User: The target is a 2-oxoacid:acceptor oxidoreductase family protein from Lachnospiraceae.

Target sequence: MEKQFVFAGFGGQGILTTGLIIAHIGAMQDKEVTWIPSYGAEMRGGTANCTVKISDDLIGSPFVKKIDILIAMNQPSIDKFLPQMSDDGLILVNSSIIKKVPQKGNIKVVEIPAAEVCEKISYARGTNICIIGALAACTDLFDKECYEEGIRYYFAKKPQFHEKNLAAFWAGYEYVAKG

Starting minibinder: QAFEEIPVSVKKVEYSTDKDGNKVAAVVVEDKKTGKEALARLVLPEEGPRLKSVEAIRRPGSKKVNVFVEFDEGVYAQNVLLLSPEEVEKRLRI

Folding the sequences together gives this model.
């Protein structure tokens, strides 16, 4: 299996890190992984993105040709990347910010109001981890324990946030799993 | 299952172009405790980026390691064997 992700939204916050955490989770499950951020030009309009590939086999190109999973944090990201999506792709949107997603083909749309979910657990800074929880619930990429392990590893130098980070992950997971 | 960090250093980075025209880096890291080596072969989006760091982790008892390689333009990871220096040198010549 090879999965091609784009994480996209406003610059400077959470998007690049969210993608890098997913890349680490994949690598910790013994997958081949690439994580390529877009610098400079994307920041001009206040947008940022990164591409992530996770594969059982050698990755022959670092470039994404068809997006399997788009994680979108603003409307311009949807407009930009929707045409590049696989016909059976998944869009995960932060519905705290994005209110409308156009239908295209068989693309599945999953919504997570990450700001509201994180406010309920008194951890407003956890929105990118909440989004990772939502991703775990709406995909069959890895067991949910693999995401917990990867989050713990990625933030190992900040152990004081482990409980809050796991709470944000589960809050996002449960929101999507019950809906 | 807890991962253990392997203290590694970069022994060699070789840039080349494969038969399809892709830019490739061969990165050899050395386990500082044992002298065994891991070889990662990475397809890059551009020629000759600067290597910034390497990291290696594994599950206890595994013969394979997850090698993370950071270049200026991105992060790459491969799950590769820990091998003798002689075996790595053989694989570099292929």
């Amino acid at each position: 299996m090879e999965k091609q992700f784009v994480f996209a939204g406003f610059g400077g916050q959470g998007i690049l890190t969210t993608g890098l955490i997913i890349a680490h989770i994949g690598a910790m499950q013994d997958k081949e992984v690439t994580w390529i951020p877009s610098y400079g030009a994307e920041m001009r309009g206040g947008t940022a993105n990164c591409t992530v590939k996770i594969s059982d086999d050698l990755i022959g190109s670092p470039f994404v040709k068809k997006i399997d999973i788009l994680i979108a944090m603003n409307q311009p990201s949807i407009d930009k990347f929707l045409p590049q999506m696989s016909d059976d792709g998944l869009i995960l949107v932060n519905s705290s910010i994005i209110k409308k997603v156009p239908q295209k083909g068989n693309i599945k749309v999953v919504e997570i109001p990450a700001a509201e979910v994180c406010e309920k657990i008194s951890y407003a800074r956890g929105t990118n981890i909440c989004i990772i929880g939502a991703l775990a619930a709406c995909t069959d990429l890895f067991d949910k324990e693999c995401y917990e392990e990867g989050i713990r590893y990625y933030f190992a130098k900040k152990p004081q946030f482990h409980e809050k980070n796991l709470a944000a992950f589960w809050a996002g997971y449960e929101y999507v799993a019950k809906g | 299952q807890a991962f253990e960090e392997i203290p590694v250093s970069v022994k060699k980075v070789e840039y080349s172009t494969d038969k399809d025209g892709n830019k490739v880096a061969a990165v050899v890291v050395e386990d500082k405790k044992t002298g065994k080596e891991a070889l990662a072969r990475l397809v890059l989006p551009e020629e000759g980026p600067r290597l910034k760091s390497v990291e290696a982790i594994r599950r206890p008892g595994s013969k394979k390691v997850n090698v993370f390689v950071e270049f200026d333009e991105g992060v790459y990871a491969q799950n590769v064997l820990l091998l003798s220096p002689e075996e790595v040198e053989k694989r570099l010549r292929i």

All structures and outcomes here are computational predictions, judged at the binding interface, and none is measured.

What does V43N do to the binder?

Expert: The design ranks about the same as the start, which remains the incumbent. The binder's Val43, on its third strand, rests against Gly60 in a target loop. Asn43 keeps that contact and adds hydrogen bonds to the backbone of Ile59 and Gly60. These may only repay the cost of taking a polar amide out of water.

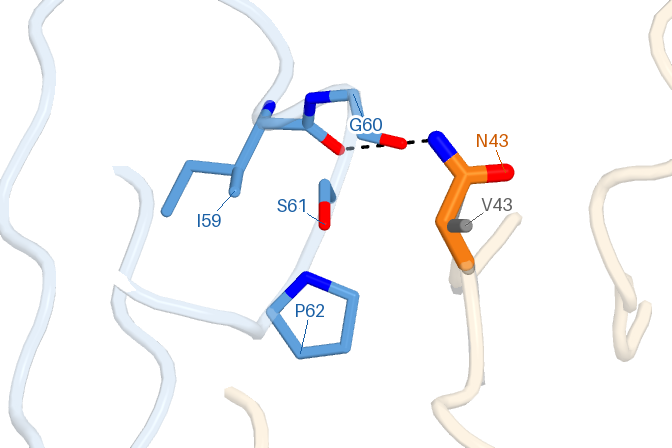
V43N is shown near the target's Ile59, Gly60, Ser61 and Pro62, with the old side chain gray, the new one orange and target residues blue. Dashes in these pictures mark polar contacts in a single prediction; only those that persist from model to model count as bonds in the text.

User: What about Q78E?

Expert: It is predicted to bind worse and is dropped. Gln78, on the binder's sixth strand, lies against the target's Glu32 and hydrogen-bonds to it. Glu78 fills similar space but loses the bond and brings a negative charge close to another, so repulsion is a likely cause.

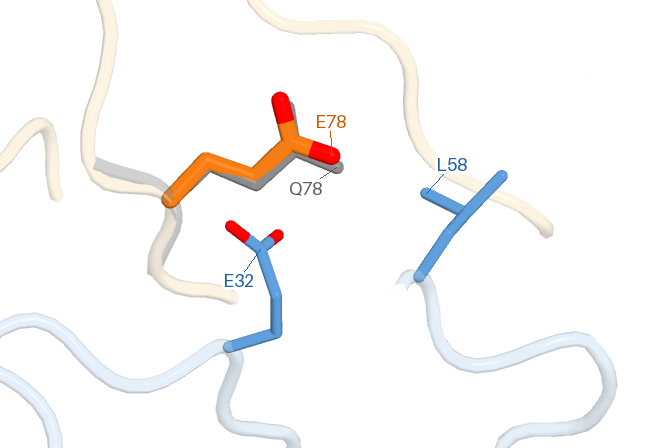
Q78E is shown with the target's Glu32 and Leu58.

User: How does R59M fare?

Expert: Far worse than the incumbent, so Arg59 stays. From a binder loop, the arginine forms a salt bridge with the target's Asp30 and a hydrogen bond to the backbone of Met28. Methionine can supply neither and simply leans on Met28. The binder's Phe3 gains a contact with the target's Tyr153, but that apparently cannot make up for the lost polar anchoring.

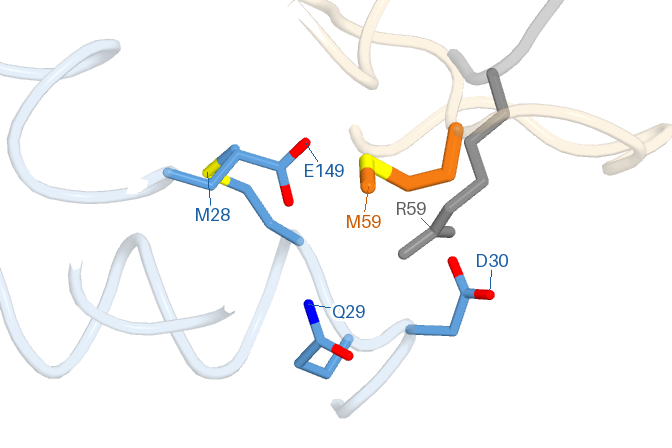
R59M is shown with the target's Met28, Gln29, Asp30 and Glu149.

User: And I57K?

Expert: This replacement ranks worse and is set aside. Ile57, on the binder's fourth strand, sits against Tyr153 of a target helix. Lys57 still touches the tyrosine and adds a hydrogen bond to it, while the binder's Phe3 loses contact with the target's Glu149. A compact hydrophobic side chain may suit the aromatic ring better than a flexible, charged one.

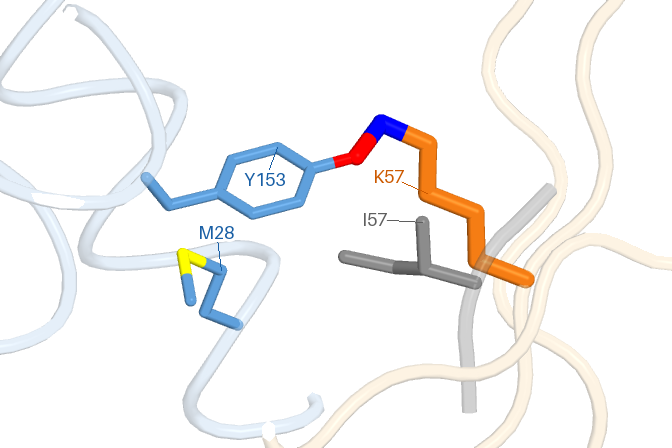
I57K is shown beside the target's Met28 and Tyr153.

User: What happens with V43L?

Expert: Predicted binding is worse, and valine is kept. The longer Leu43 reaches the target's Leu58 as well as Gly60, so added hydrophobic contact is not enough here. Leucine's shape may fit this loop less comfortably, though the contacts do not show why.

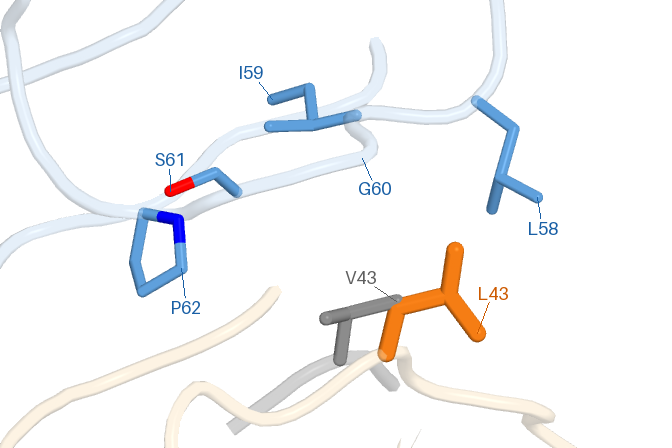
V43L is shown along the target loop from Leu58 to Pro62.

User: And V43T, at the same position?

Expert: The design ranks worse, leaving the incumbent in place. Threonine has nearly valine's shape and still meets the target's Gly60, but it makes none of the backbone hydrogen bonds that asparagine does. One reading is that a polar group here is tolerated only when it finds a partner.

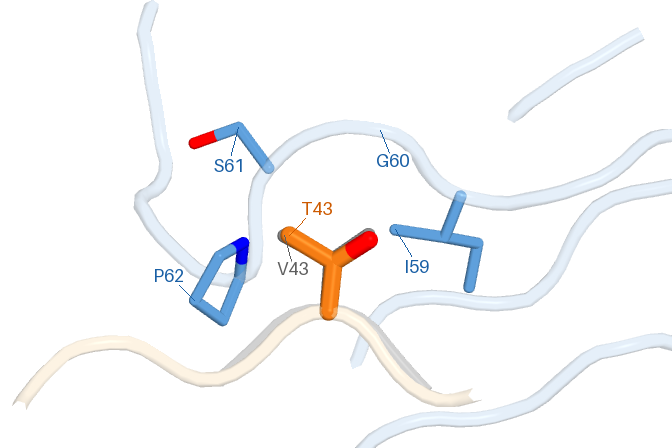
V43T is shown near the target's Ile59, Gly60, Ser61 and Pro62.

User: What is the effect of F68Y?

Expert: It is predicted to bind far worse, so Phe68 remains. This residue on the binder's fifth strand presses against His24 and Ala27 of a target helix, and tyrosine touches the same residues. The contacts therefore do not explain the loss. Possibly the added hydroxyl is crowded, or is shut away from water without a partner.

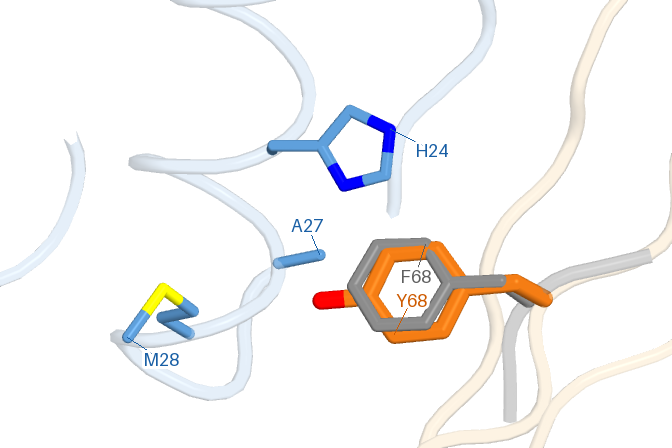
F68Y is shown against the target's His24, Ala27 and Met28.

User: How about N79D?

Expert: That design ranks far worse and is discarded. Asn79, on the binder's sixth strand, lies against the target's Asp30. Aspartate keeps the contact but sets a carboxylate beside a carboxylate. As with Q78E, exchanging an amide for an acid of similar size points to charge repulsion.

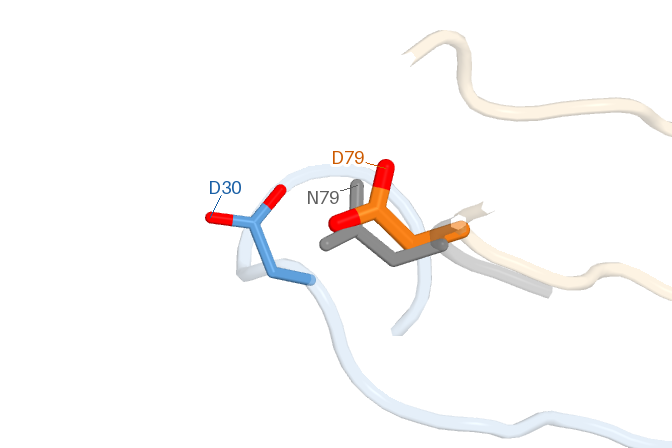
N79D is shown next to the target's Asp30.

User: What does E73D change?

Expert: The ranking is essentially unchanged, and the replacement is not adopted. In this binder loop, either acid only grazes the target's Trp35, Ile36 and Pro37, so shortening the side chain probably matters little. Elsewhere, the binder's Glu5 gains a hydrogen bond to the target's Tyr153, without evident benefit.

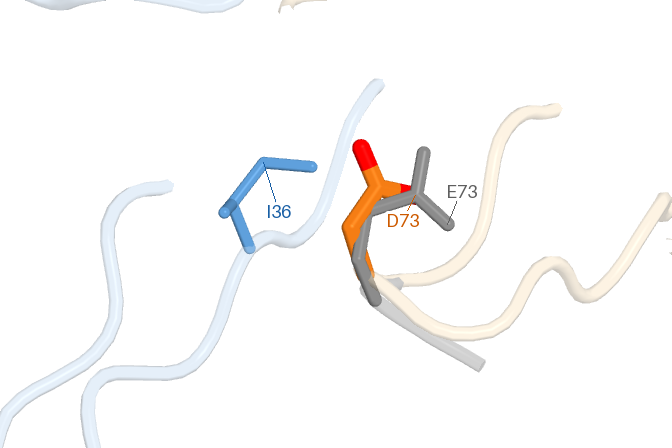
E73D is shown near the target's Ile36.

User: What comes of N79H?

Expert: It ranks better and becomes the incumbent. His79 lies against the target's Asp30 just as asparagine does, so no new contact accounts for the gain. The imidazole ring may offer a broader surface while staying polar enough to sit beside a carboxylate, without aspartate's negative charge.

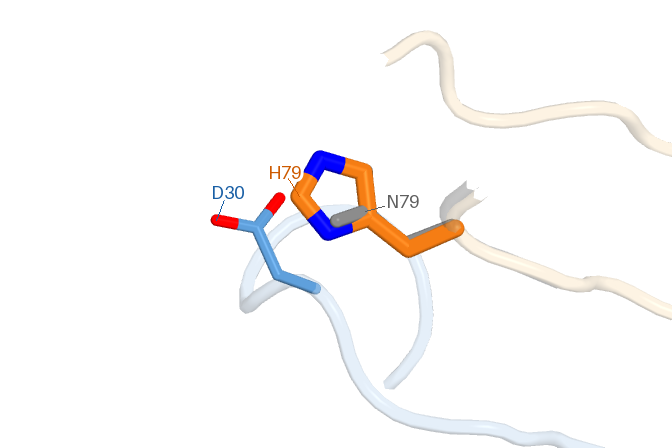
N79H is shown next to the target's Asp30.

User: With His79 in place, what does P45A do?

Expert: The design is predicted to bind better, so the incumbent now carries N79H/P45A. Pro45, in a binder loop, touches the target's Pro62 and Phe63, whereas the smaller Ala45 touches only Phe63. Since the gain comes with less contact, it may reflect a loop that settles more easily without proline's rigid ring.

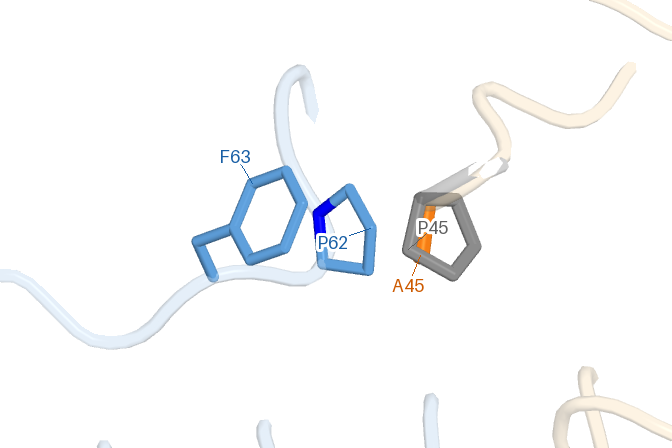
P45A is shown with the target's Pro62 and Phe63.

User: How does H79F compare?

Expert: It ranks far worse, and histidine stays. Phe79 still meets the target's Asp30, and its backbone gains a hydrogen bond to Glu32. The binder's Asn66 also gains one to the backbone of the target's Ala27. Those additions do not explain the drop, but a nonpolar ring may shield Asp30 from water while offering its charge little in return. Across the variants tried here, this position seems to need polarity without negative charge.

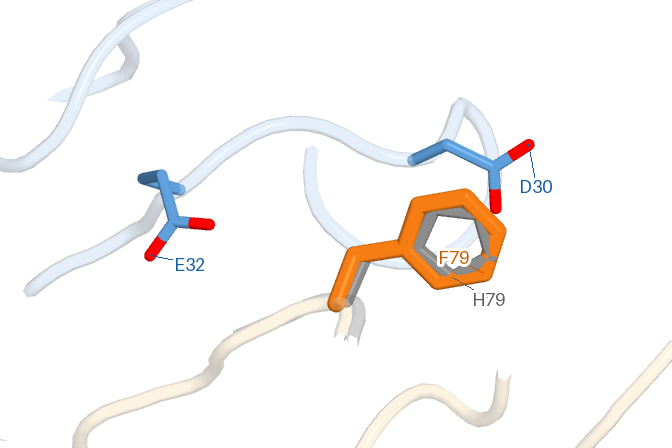
H79F is shown with the target's Asp30 and Glu32.

User: What does E73D do on the current incumbent?

Expert: Again it ranks about level, and Glu73 is retained. Either residue merely brushes the target's Trp35, Ile36 and Pro37. This time the binder's Ala45 picks up a contact with Ile36, with no clear effect on the ranking.

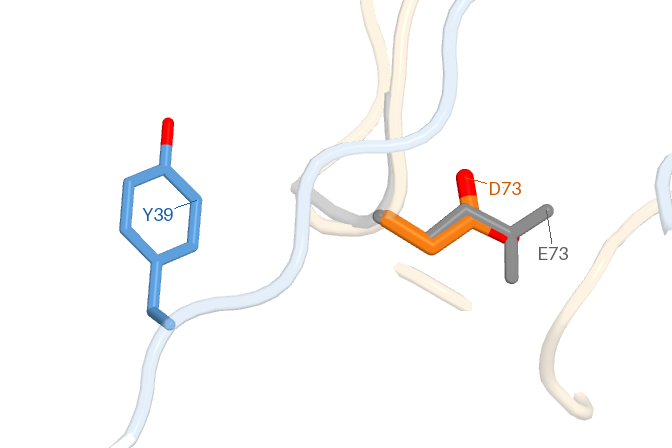
E73D is shown near the target's Tyr39.

User: And E37Q?

Expert: Predicted binding hardly moves, so the incumbent stands. Position 37, on the binder's third strand, makes no consistent contact with the target as either glutamate or glutamine. Its charge is probably too far from the interface to matter much.

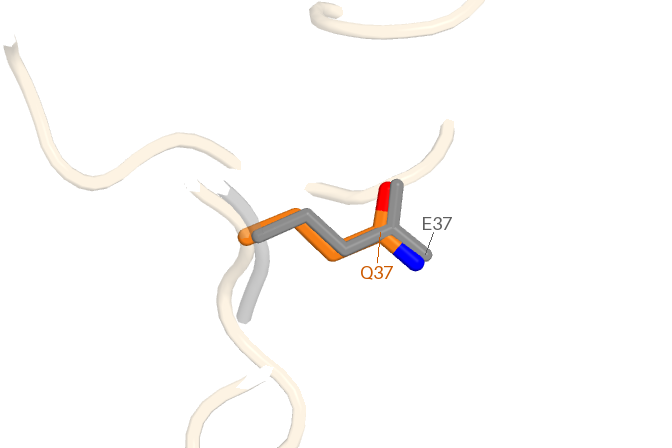
E37Q is shown on its own, with no target residue close enough to draw.

User: What about Q78K?

Expert: It ranks about the same, and Gln78 is kept. Lys78 still lies against the target's Glu32 and trades the hydrogen bond for a salt bridge, while the binder's Asn66 gains a hydrogen bond to the backbone of the target's Ala27. Together with Q78E, this suggests that Glu32 accepts either a neutral or a positive hydrogen-bond donor but disfavors another acid.

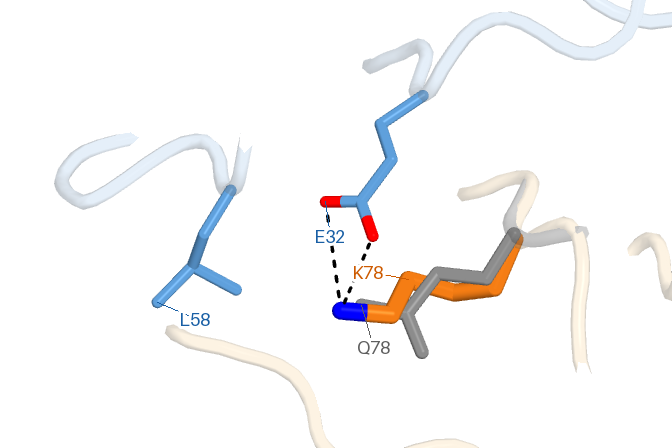
Q78K is shown with the target's Glu32 and Leu58.

User: Which design is best overall?

Expert: The one carrying N79H/P45A, which ranks far better than the start and has a confidently predicted interface.

Final sequence: QAFEEIPVSVKKVEYSTDKDGNKVAAVVVEDKKTGKEALARLVLAEEGPRLKSVEAIRRPGSKKVNVFVEFDEGVYAQHVLLLSPEEVEKRLRI

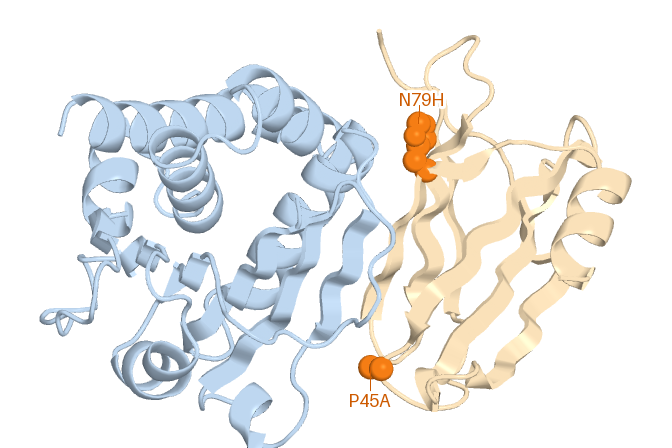
The final complex is shown with the target pale blue, the binder pale orange and the changed side chains, Ala45 and His79, as orange spheres.

User: What does this target want from a binder?

Expert: The predictions favor polar, non-acidic partners for the target's Asp30 and Glu32. Around Asp30, that means the binder's Arg59 for the salt bridge and His79 alongside it, with Asn66 adding a hydrogen bond. Facing Glu32, glutamine or lysine serves at position 78.

Against the target's helices, they favor hydrophobic side chains: Phe68 on His24 and Ala27, and Ile57 on Tyr153. By the target loop from Ile59 to Phe63, they favor small ones, with valine or asparagine at binder position 43 and alanine at 45.

The modelled interface also rests on the binder's sixth strand, where Val75 and Ala77 form backbone hydrogen bonds with the target's Trp35 and Val33, and Tyr76 meets Thr34 and Ile36. The binder's Phe3 and Glu55 add contacts with the helices. These positions and Asn66 are not varied, so their preferences remain untested.

In the binder, the predictions argue against acids at 78 or 79, phenylalanine at 79, methionine at 59, tyrosine at 68, lysine at 57, and leucine or threonine at 43. An extra contact or hydrogen bond alone is no reason to expect stronger binding.